# Fitting a nanobody to a PilT domain protein

How do you hold on to a surface that is partly oily and partly charged? Our target, a PilT domain protein from the Patescibacteria group, offers hydrophobic side chains on helices, charges of both signs beside them, and a loop with exposed backbone. A binder has to cover the nonpolar parts while repaying each polar group for the water it displaces.

Here is the target: MNRAIVDTNALVGFLVRGESALDYGLQKYDQLVVPTQVIFEAVYILGKEYGVDRGELVDLIVKVLRQDRIESERVIVLNTLLKYRDNRNLSLVDCYLWGLAQEMKCDILTADKKLAKHLLK

And here is the starting nanobody: QVQLVESGGGLVQAGGSLRLSCAASGFTDSSYTAYWYRQAPGKEREWVAAILSSGGFTEYADSVKGRFTISRDNAKNTVYLQMNSLKPEDTAVYYCYVFNEGTYWGQGTQVTVSA

Predicted complex (target, then binder):
Amino acid sequence: MNRAIVDTNALVGFLVRGESALDYGLQKYDQLVVPTQVIFEAVYILGKEYGVDRGELVDLIVKVLRQDRIESERVIVLNTLLKYRDNRNLSLVDCYLWGLAQEMKCDILTADKKLAKHLLK
Amino acid sequence: QVQLVESGGGLVQAGGSLRLSCAASGFTDSSYTAYWYRQAPGKEREWVAAILSSGGFTEYADSVKGRFTISRDNAKNTVYLQMNSLKPEDTAVYYCYVFNEGTYWGQGTQVTVSA
């Protein structure tokens, strides 16, 4: 089984322009690994650089991550992205901490009252 | 099954306009992202425009900015490319391409712009 790691430019180029690097990769490799840091950088670029609405960029990235041959921290990242979409006052990092805590079944040590409040929900 | 059918291509003089359509079928909703690509003879296929599922975000290749407009009618599951101020270098086969958990290509429609 051969694998490749997807970099940020390949992911963003596919999402914004439908560039063929991702499609070519799926034809050439059995699995494409999309690291969590690459996903988060793509969220930043789509939102900040391209001005894509948070709801739409999350929905787009979730569709990529659900493809069978796309490998990622799927459970943690999907939960992170959905929390991020639904809580416009939380940063992506805060949502990731929440997603990690859900998966690991542990507490979050924080002085941030906004994050603590959303954890009680 | 998903099918994409492009139409609206043809022969037009430089400075003229054409409107391409891409009828998408086989989707349960309009949650796909759509793109136009083109391929001129002897050249690599190149990206032209993109529109996200809501229609609220669009992006264009530098070579067509200000002349081309991508749009969509989600009630009809149809994506459009309005091409104005056409130039001979716009001559190509234009392809509709969509992403929704998978990727799908149309058959293409020929656009020929005469000097």

Every structure and outcome here is a computational prediction, and none comes from an assay. Residues are numbered sequentially along each chain, without an antibody numbering scheme.

In the starting model, the binder's Tyr35, Tyr37 and Trp47 meet the target's stretch from Phe14 to Glu19. CDR2 lies against target Val16, Tyr50, Val52 and Glu56, while CDR3 reaches target Phe14, Asp23, Leu60, Lys63 and Val64. We compare each mutant with the working design, the best one so far.

## 1. L52M+F57V

Predicted binding deteriorates after L52M+F57V. Both changes are in CDR2. The binder's Leu52 rests on target Val52 and Glu56, whereas methionine turns toward Val16 and Leu60. The binder's Phe57 spans target Val16, Tyr50 and Val52, but the smaller valine reaches only Val52. Losing the ring's coverage is a plausible cost, though we cannot separate the two changes. We keep neither.

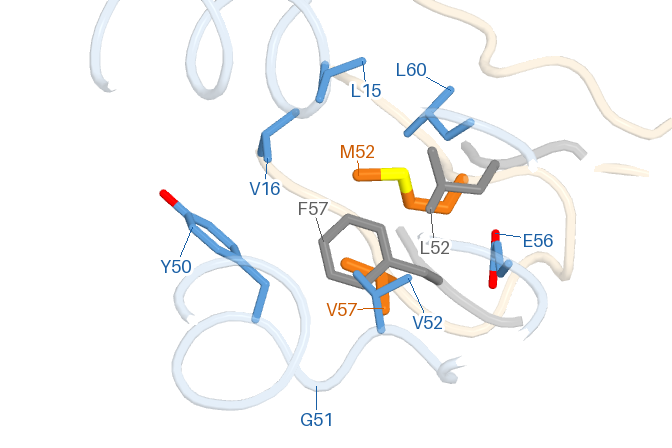
L52M+F57V near target Val16, Tyr50, Val52, Glu56 and Leu60, with old side chains in gray, new ones in orange and target residues in blue. Only one of the repeated predictions is pictured each time, with dashes for its possible hydrogen bonds; some don't hold up in repeat predictions, and the text doesn't count them.

## 2. E59Q

The predicted affinity conferred by E59Q roughly equals that of the working design. The binder's Glu59, in CDR2, only grazes target Val16 and Tyr50. Glutamine, similar in shape but uncharged, settles more closely against both. That extra contact brings no evident benefit, so Glu59 stays.

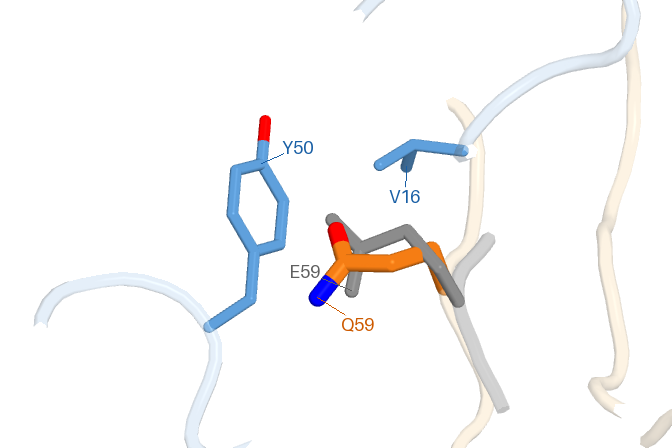
E59Q beside target Val16 and Tyr50.

## 3. L52P

The prediction classes L52P as strongly affinity-reducing. Where the binder's leucine lay against target Val52 and Glu56, we have no new contacts to inspect, because the mutant finds no reliable binding pose. Proline has less reach and restricts the backbone, and either could unsettle CDR2 here. We stay with leucine.

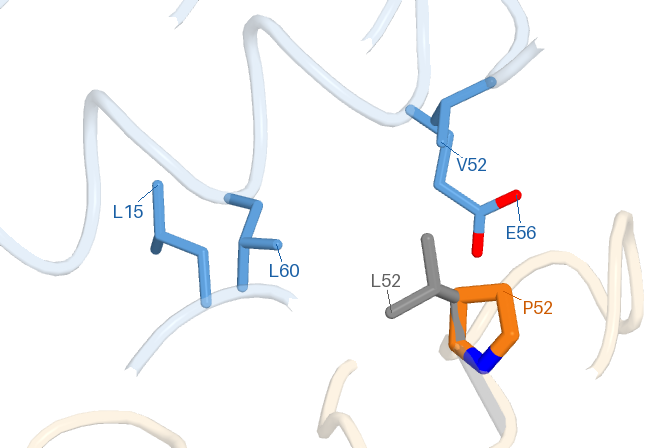
L52P laid onto the earlier design's pose, near target Leu15, Val52, Glu56 and Leu60.

## 4. L52R+F99L

After L52R+F99L, modelled binding deteriorates sharply. Again the complex cannot be placed with confidence. Arginine puts a charge where the binder's Leu52 made nonpolar contact. In CDR3, leucine removes the Phe99 ring that lay among target Phe14, Leu60, Lys63 and Val64. Either change could be responsible, and both are dropped.

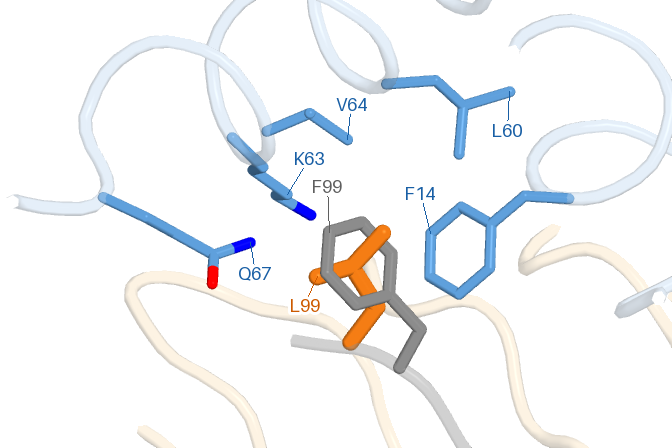
The F99L change with target Phe14, Leu60, Lys63, Val64 and Gln67.

## 5. Y97H

The computed affinity with Y97H exceeds that of the working design. The binder's Tyr97, at the base of CDR3, sits against target Gly18 and hydrogen-bonds to Asp23. Histidine keeps the Gly18 contact and trades the Asp23 bond for one to Gly18's backbone. Glycine has no side chain to shield its backbone, so a compact polar ring may suit it particularly well. His97 joins the working design.

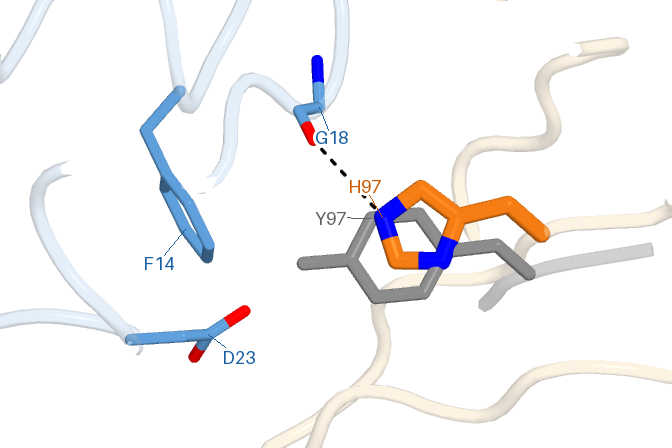
Y97H with target Phe14, Gly18 and Asp23.

## 6. Y32F

Y32F comes out as affinity-enhancing in the prediction. This CDR1 residue merely brushes target Lys63, with or without its hydroxyl, and elsewhere the binder's Glu101 loses its contact with that lysine. The contacts do not explain the gain. We carry Phe32 forward alongside His97.

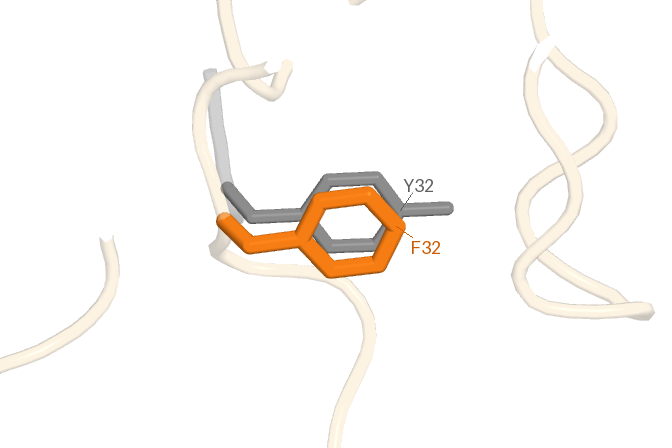
Y32F, with no target residue close enough to be drawn.

## 7. S31T

Predicted binding remains comparable after S31T. The binder's Ser31, in CDR1, hydrogen-bonds to target Lys63 through both backbone and side chain. Threonine keeps the hydroxyl and reproduces that arrangement, and its added methyl group appears to contribute little. Ser31 stays.

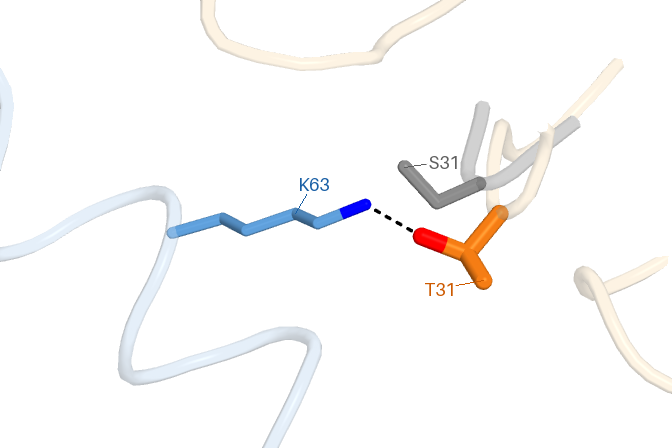
S31T next to target Lys63.

## 8. N100S

With N100S, the expected affinity about matches the working design's. The binder's Asn100, in CDR3, hydrogen-bonds to target Lys63, and the shorter serine hardly reaches it. So this bond seems dispensable, perhaps because water can serve an exposed lysine just as well. We retain Asn100.

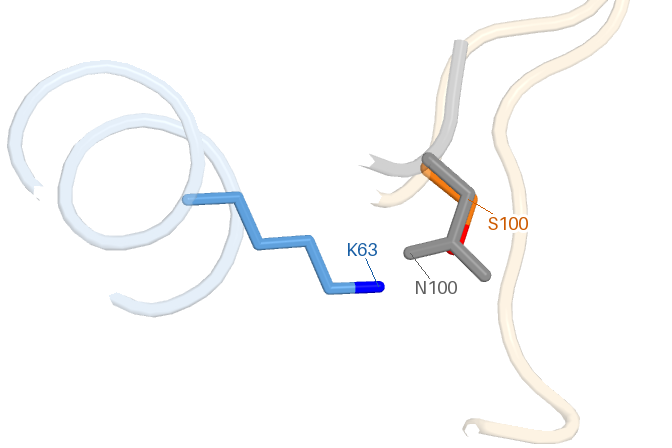
N100S next to target Lys63.

## 9. L52D

The model puts L52D down as strongly affinity-reducing. Leucine's packing against target Val52 and Glu56 gives way to a carboxylate close to Glu56, itself negative. The binder's Ser54 also loses the hydrogen bond from its backbone to that glutamate. Repulsion and lost nonpolar contact probably act together, and a new salt bridge from binder Asp29 to target Lys63 does not make up for them. We discard the change.

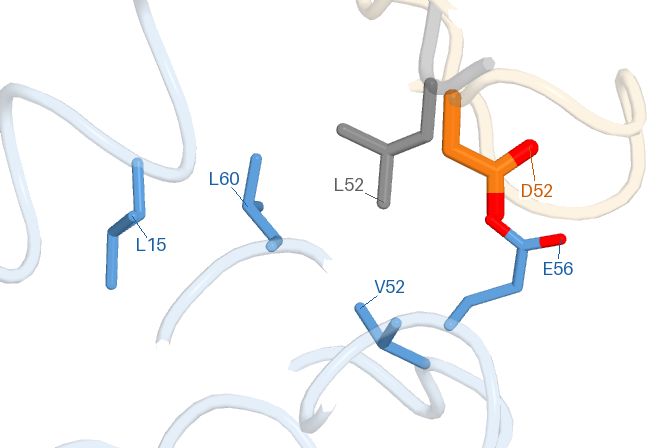
L52D among target Leu15, Val52, Glu56 and Leu60.

## 10. S53G+F99L

Computed binding falls steeply after S53G+F99L. In CDR2, glycine preserves the bond from the binder's backbone at position 53 to target Glu56. In CDR3, Leu99 holds on to target Phe14 but loses Leu60, Lys63 and Val64. The binder's Asn100 lets go of Lys63, while its Asp29 forms a salt bridge there.

The shrunken contact at position 99 is the natural suspect, but glycine could also loosen CDR2, and we have not seen F99L alone. Neither change is kept.

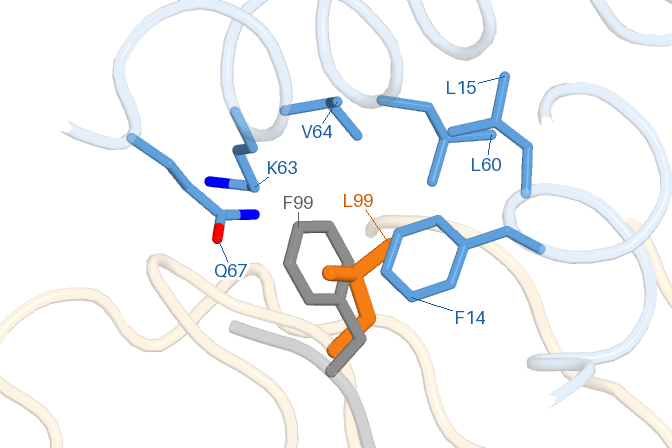
The F99L change with target Phe14, Leu15, Leu60, Lys63, Val64 and Gln67.

## 11. F99R

The predicted affinity conferred by F99R trails the working design's by a wide margin. Arginine still touches target Phe14 but swings away from Leu60, Lys63 and Val64. It lies against Gly18, hydrogen-bonds to the backbone of Gly18 and Glu19, and forms a salt bridge with Asp23.

That sounds like plenty, but look at the neighbors. Binder Tyr35 loses its bond to target Phe14's backbone, binder Thr103 comes off Phe14, and binder Asn100 releases Lys63. The new polar contacts apparently cannot replace an aromatic ring on a hydrophobic patch. Phe99 stays.

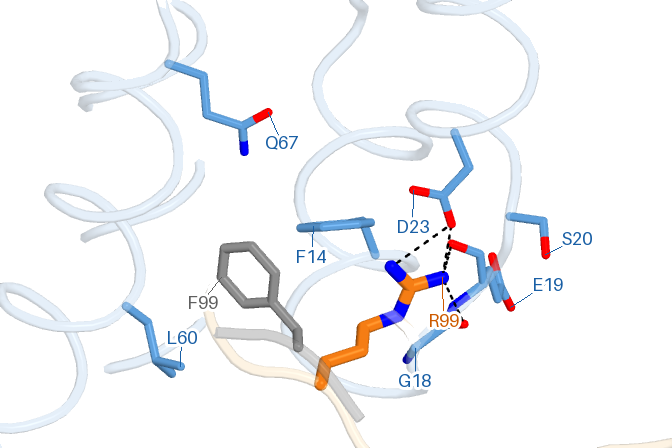
F99R with target Phe14, Gly18, Glu19, Asp23 and Leu60.

## 12. L52A

L52A is predicted to be strongly affinity-reducing. Alanine still touches target Glu56 but cannot reach target Val52. The losses spread: binder Ser54's backbone bond to Glu56 goes, as do binder Phe99's contact with Leu60 and binder Asn100's bond to Lys63. Alanine adds neither charge nor proline's constraint, so we can infer that nonpolar bulk itself matters at this position. We keep Leu52.

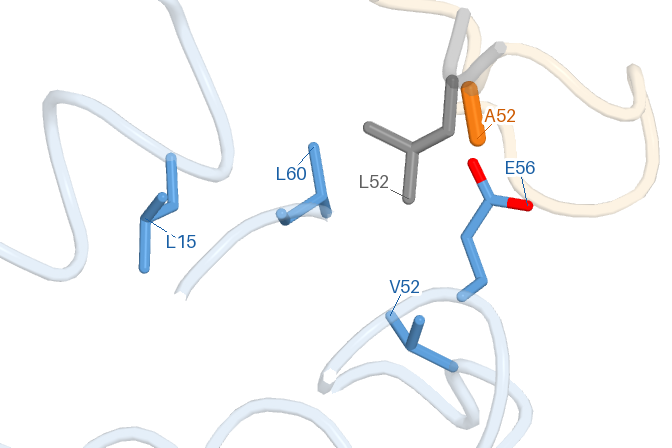
L52A among target Leu15, Val52, Glu56 and Leu60.

## 13. N100D

After N100D, modelled binding stays about level. The binder's hydrogen bond to target Lys63 becomes a salt bridge. With serine we saw that removing the interaction costs little, and now adding charge to it gains little. Both results fit a contact that competes with water. Asn100 remains.

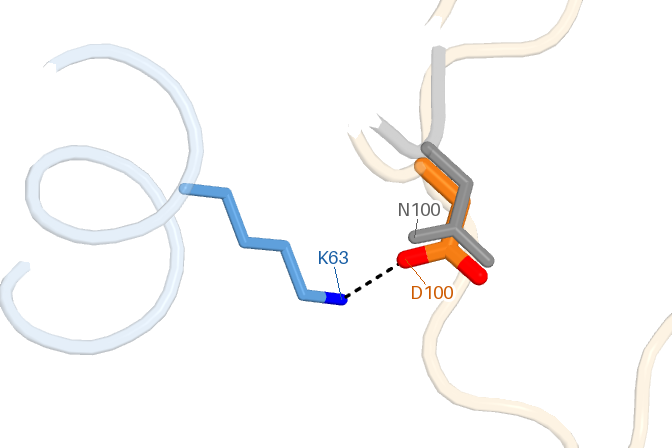
N100D next to target Lys63.

## 14. F57Y+G102P

The expected affinity with F57Y+G102P trails that of the working design. The binder's Tyr57 keeps target Tyr50 and Val52 but loses Val16, just as valine did earlier. In CDR3, position 102 only skims target Gln67, whether it is glycine or proline. A salt bridge also appears between binder Glu59 and target Arg17. The hydroxyl may shift the ring off Val16, or proline may strain CDR3, and this pair cannot tell us which. Both are dropped.

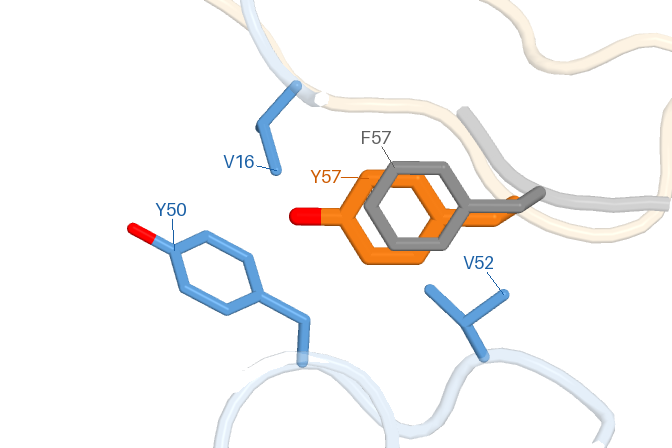
The F57Y change with target Val16, Tyr50 and Val52.

## 15. L52F+S53P

The prediction classes L52F+S53P as affinity-enhancing. The binder's Phe52 keeps leucine's contacts with target Val52 and Glu56 and extends to Leu15, Val16 and Leu60. Pro53 gives up the backbone hydrogen bond to Glu56 and instead lies against Glu56 and Leu60. Binder Phe99 loses Leu60, which CDR2 now covers, and binder Asp29 gains its salt bridge to Lys63.

We have seen that salt bridge in much poorer mutants, so fuller hydrophobic coverage is the likelier explanation. Proline may also steady the loop, and we cannot divide the credit. Both changes enter the working design.

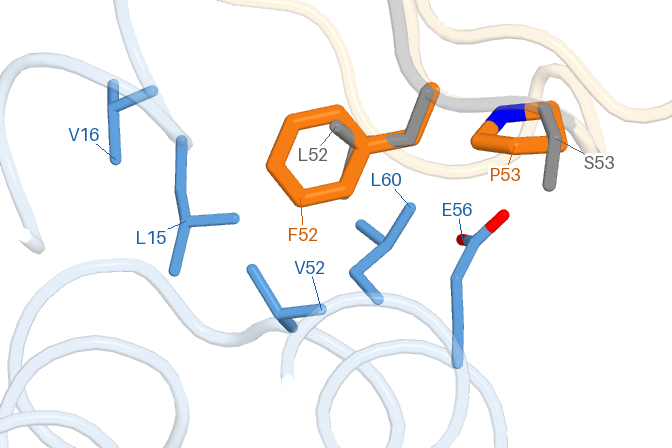
L52F+S53P against target Leu15, Val16, Val52, Glu56 and Leu60.

## 16. G102K

Predicted binding remains comparable after G102K. The binder's Gly102 is only just within reach of target Gln67, and lysine makes no lasting contact with the target at all. It probably points into solvent, so we leave the glycine in place.

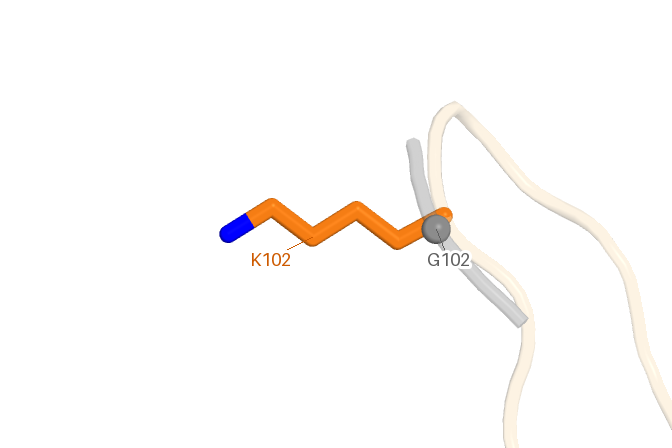
G102K, with no target residue close enough to be drawn.

## What this target wants

The best design is mutant 15, which carries Y32F+L52F+S53P+Y97H. Its predicted binding is far better than the starting nanobody's, and its interface is modelled with confidence.

Here is its sequence: QVQLVESGGGLVQAGGSLRLSCAASGFTDSSFTAYWYRQAPGKEREWVAAIFPSGGFTEYADSVKGRFTISRDNAKNTVYLQMNSLKPEDTAVYYCHVFNEGTYWGQGTQVTVSA

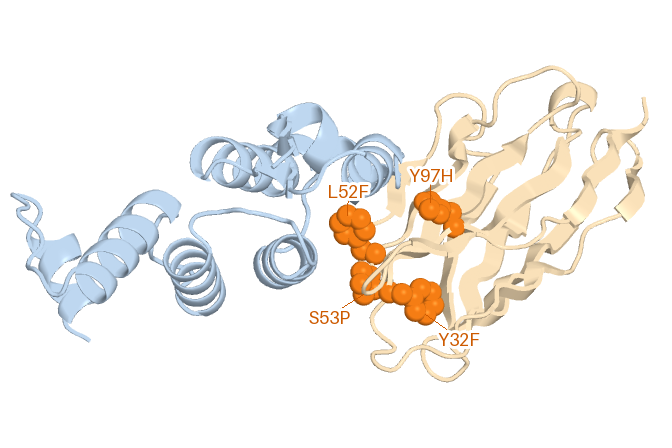
The whole final complex, with the target in pale blue, the binder in pale orange and the side chains that differ from the start as orange spheres.

Above all, the predictions favor large nonpolar side chains over the target's hydrophobic surface. Binder Phe52, paired with Pro53, covers target Leu15, Val16, Val52 and Leu60 along with Glu56. Binder Phe99 covers target Phe14, Lys63 and Val64. Binder Phe57 spans target Val16, Tyr50 and Val52, though its replacements were only tried alongside other changes.

At the target's loop, the predictions favor hydrogen bonds to backbone, with histidine preferred to tyrosine at binder position 97, facing Gly18. Binder Tyr35 and Tyr37 bond to nearby target backbone, Trp47 rests on Arg17, Ser54 holds Glu56 and Thr103 holds Asp23, but none of these was varied. Phenylalanine is favored at binder position 32 for reasons the contacts do not reveal.

The changes tried singly at binder positions 31, 59, 100 and 102 make little predicted difference, even one that adds a salt bridge to target Lys63. What the predictions advise against is a small side chain or proline at binder position 52, an acid there beside target Glu56, and trading the ring at binder position 99 for a charge, however many polar contacts it finds.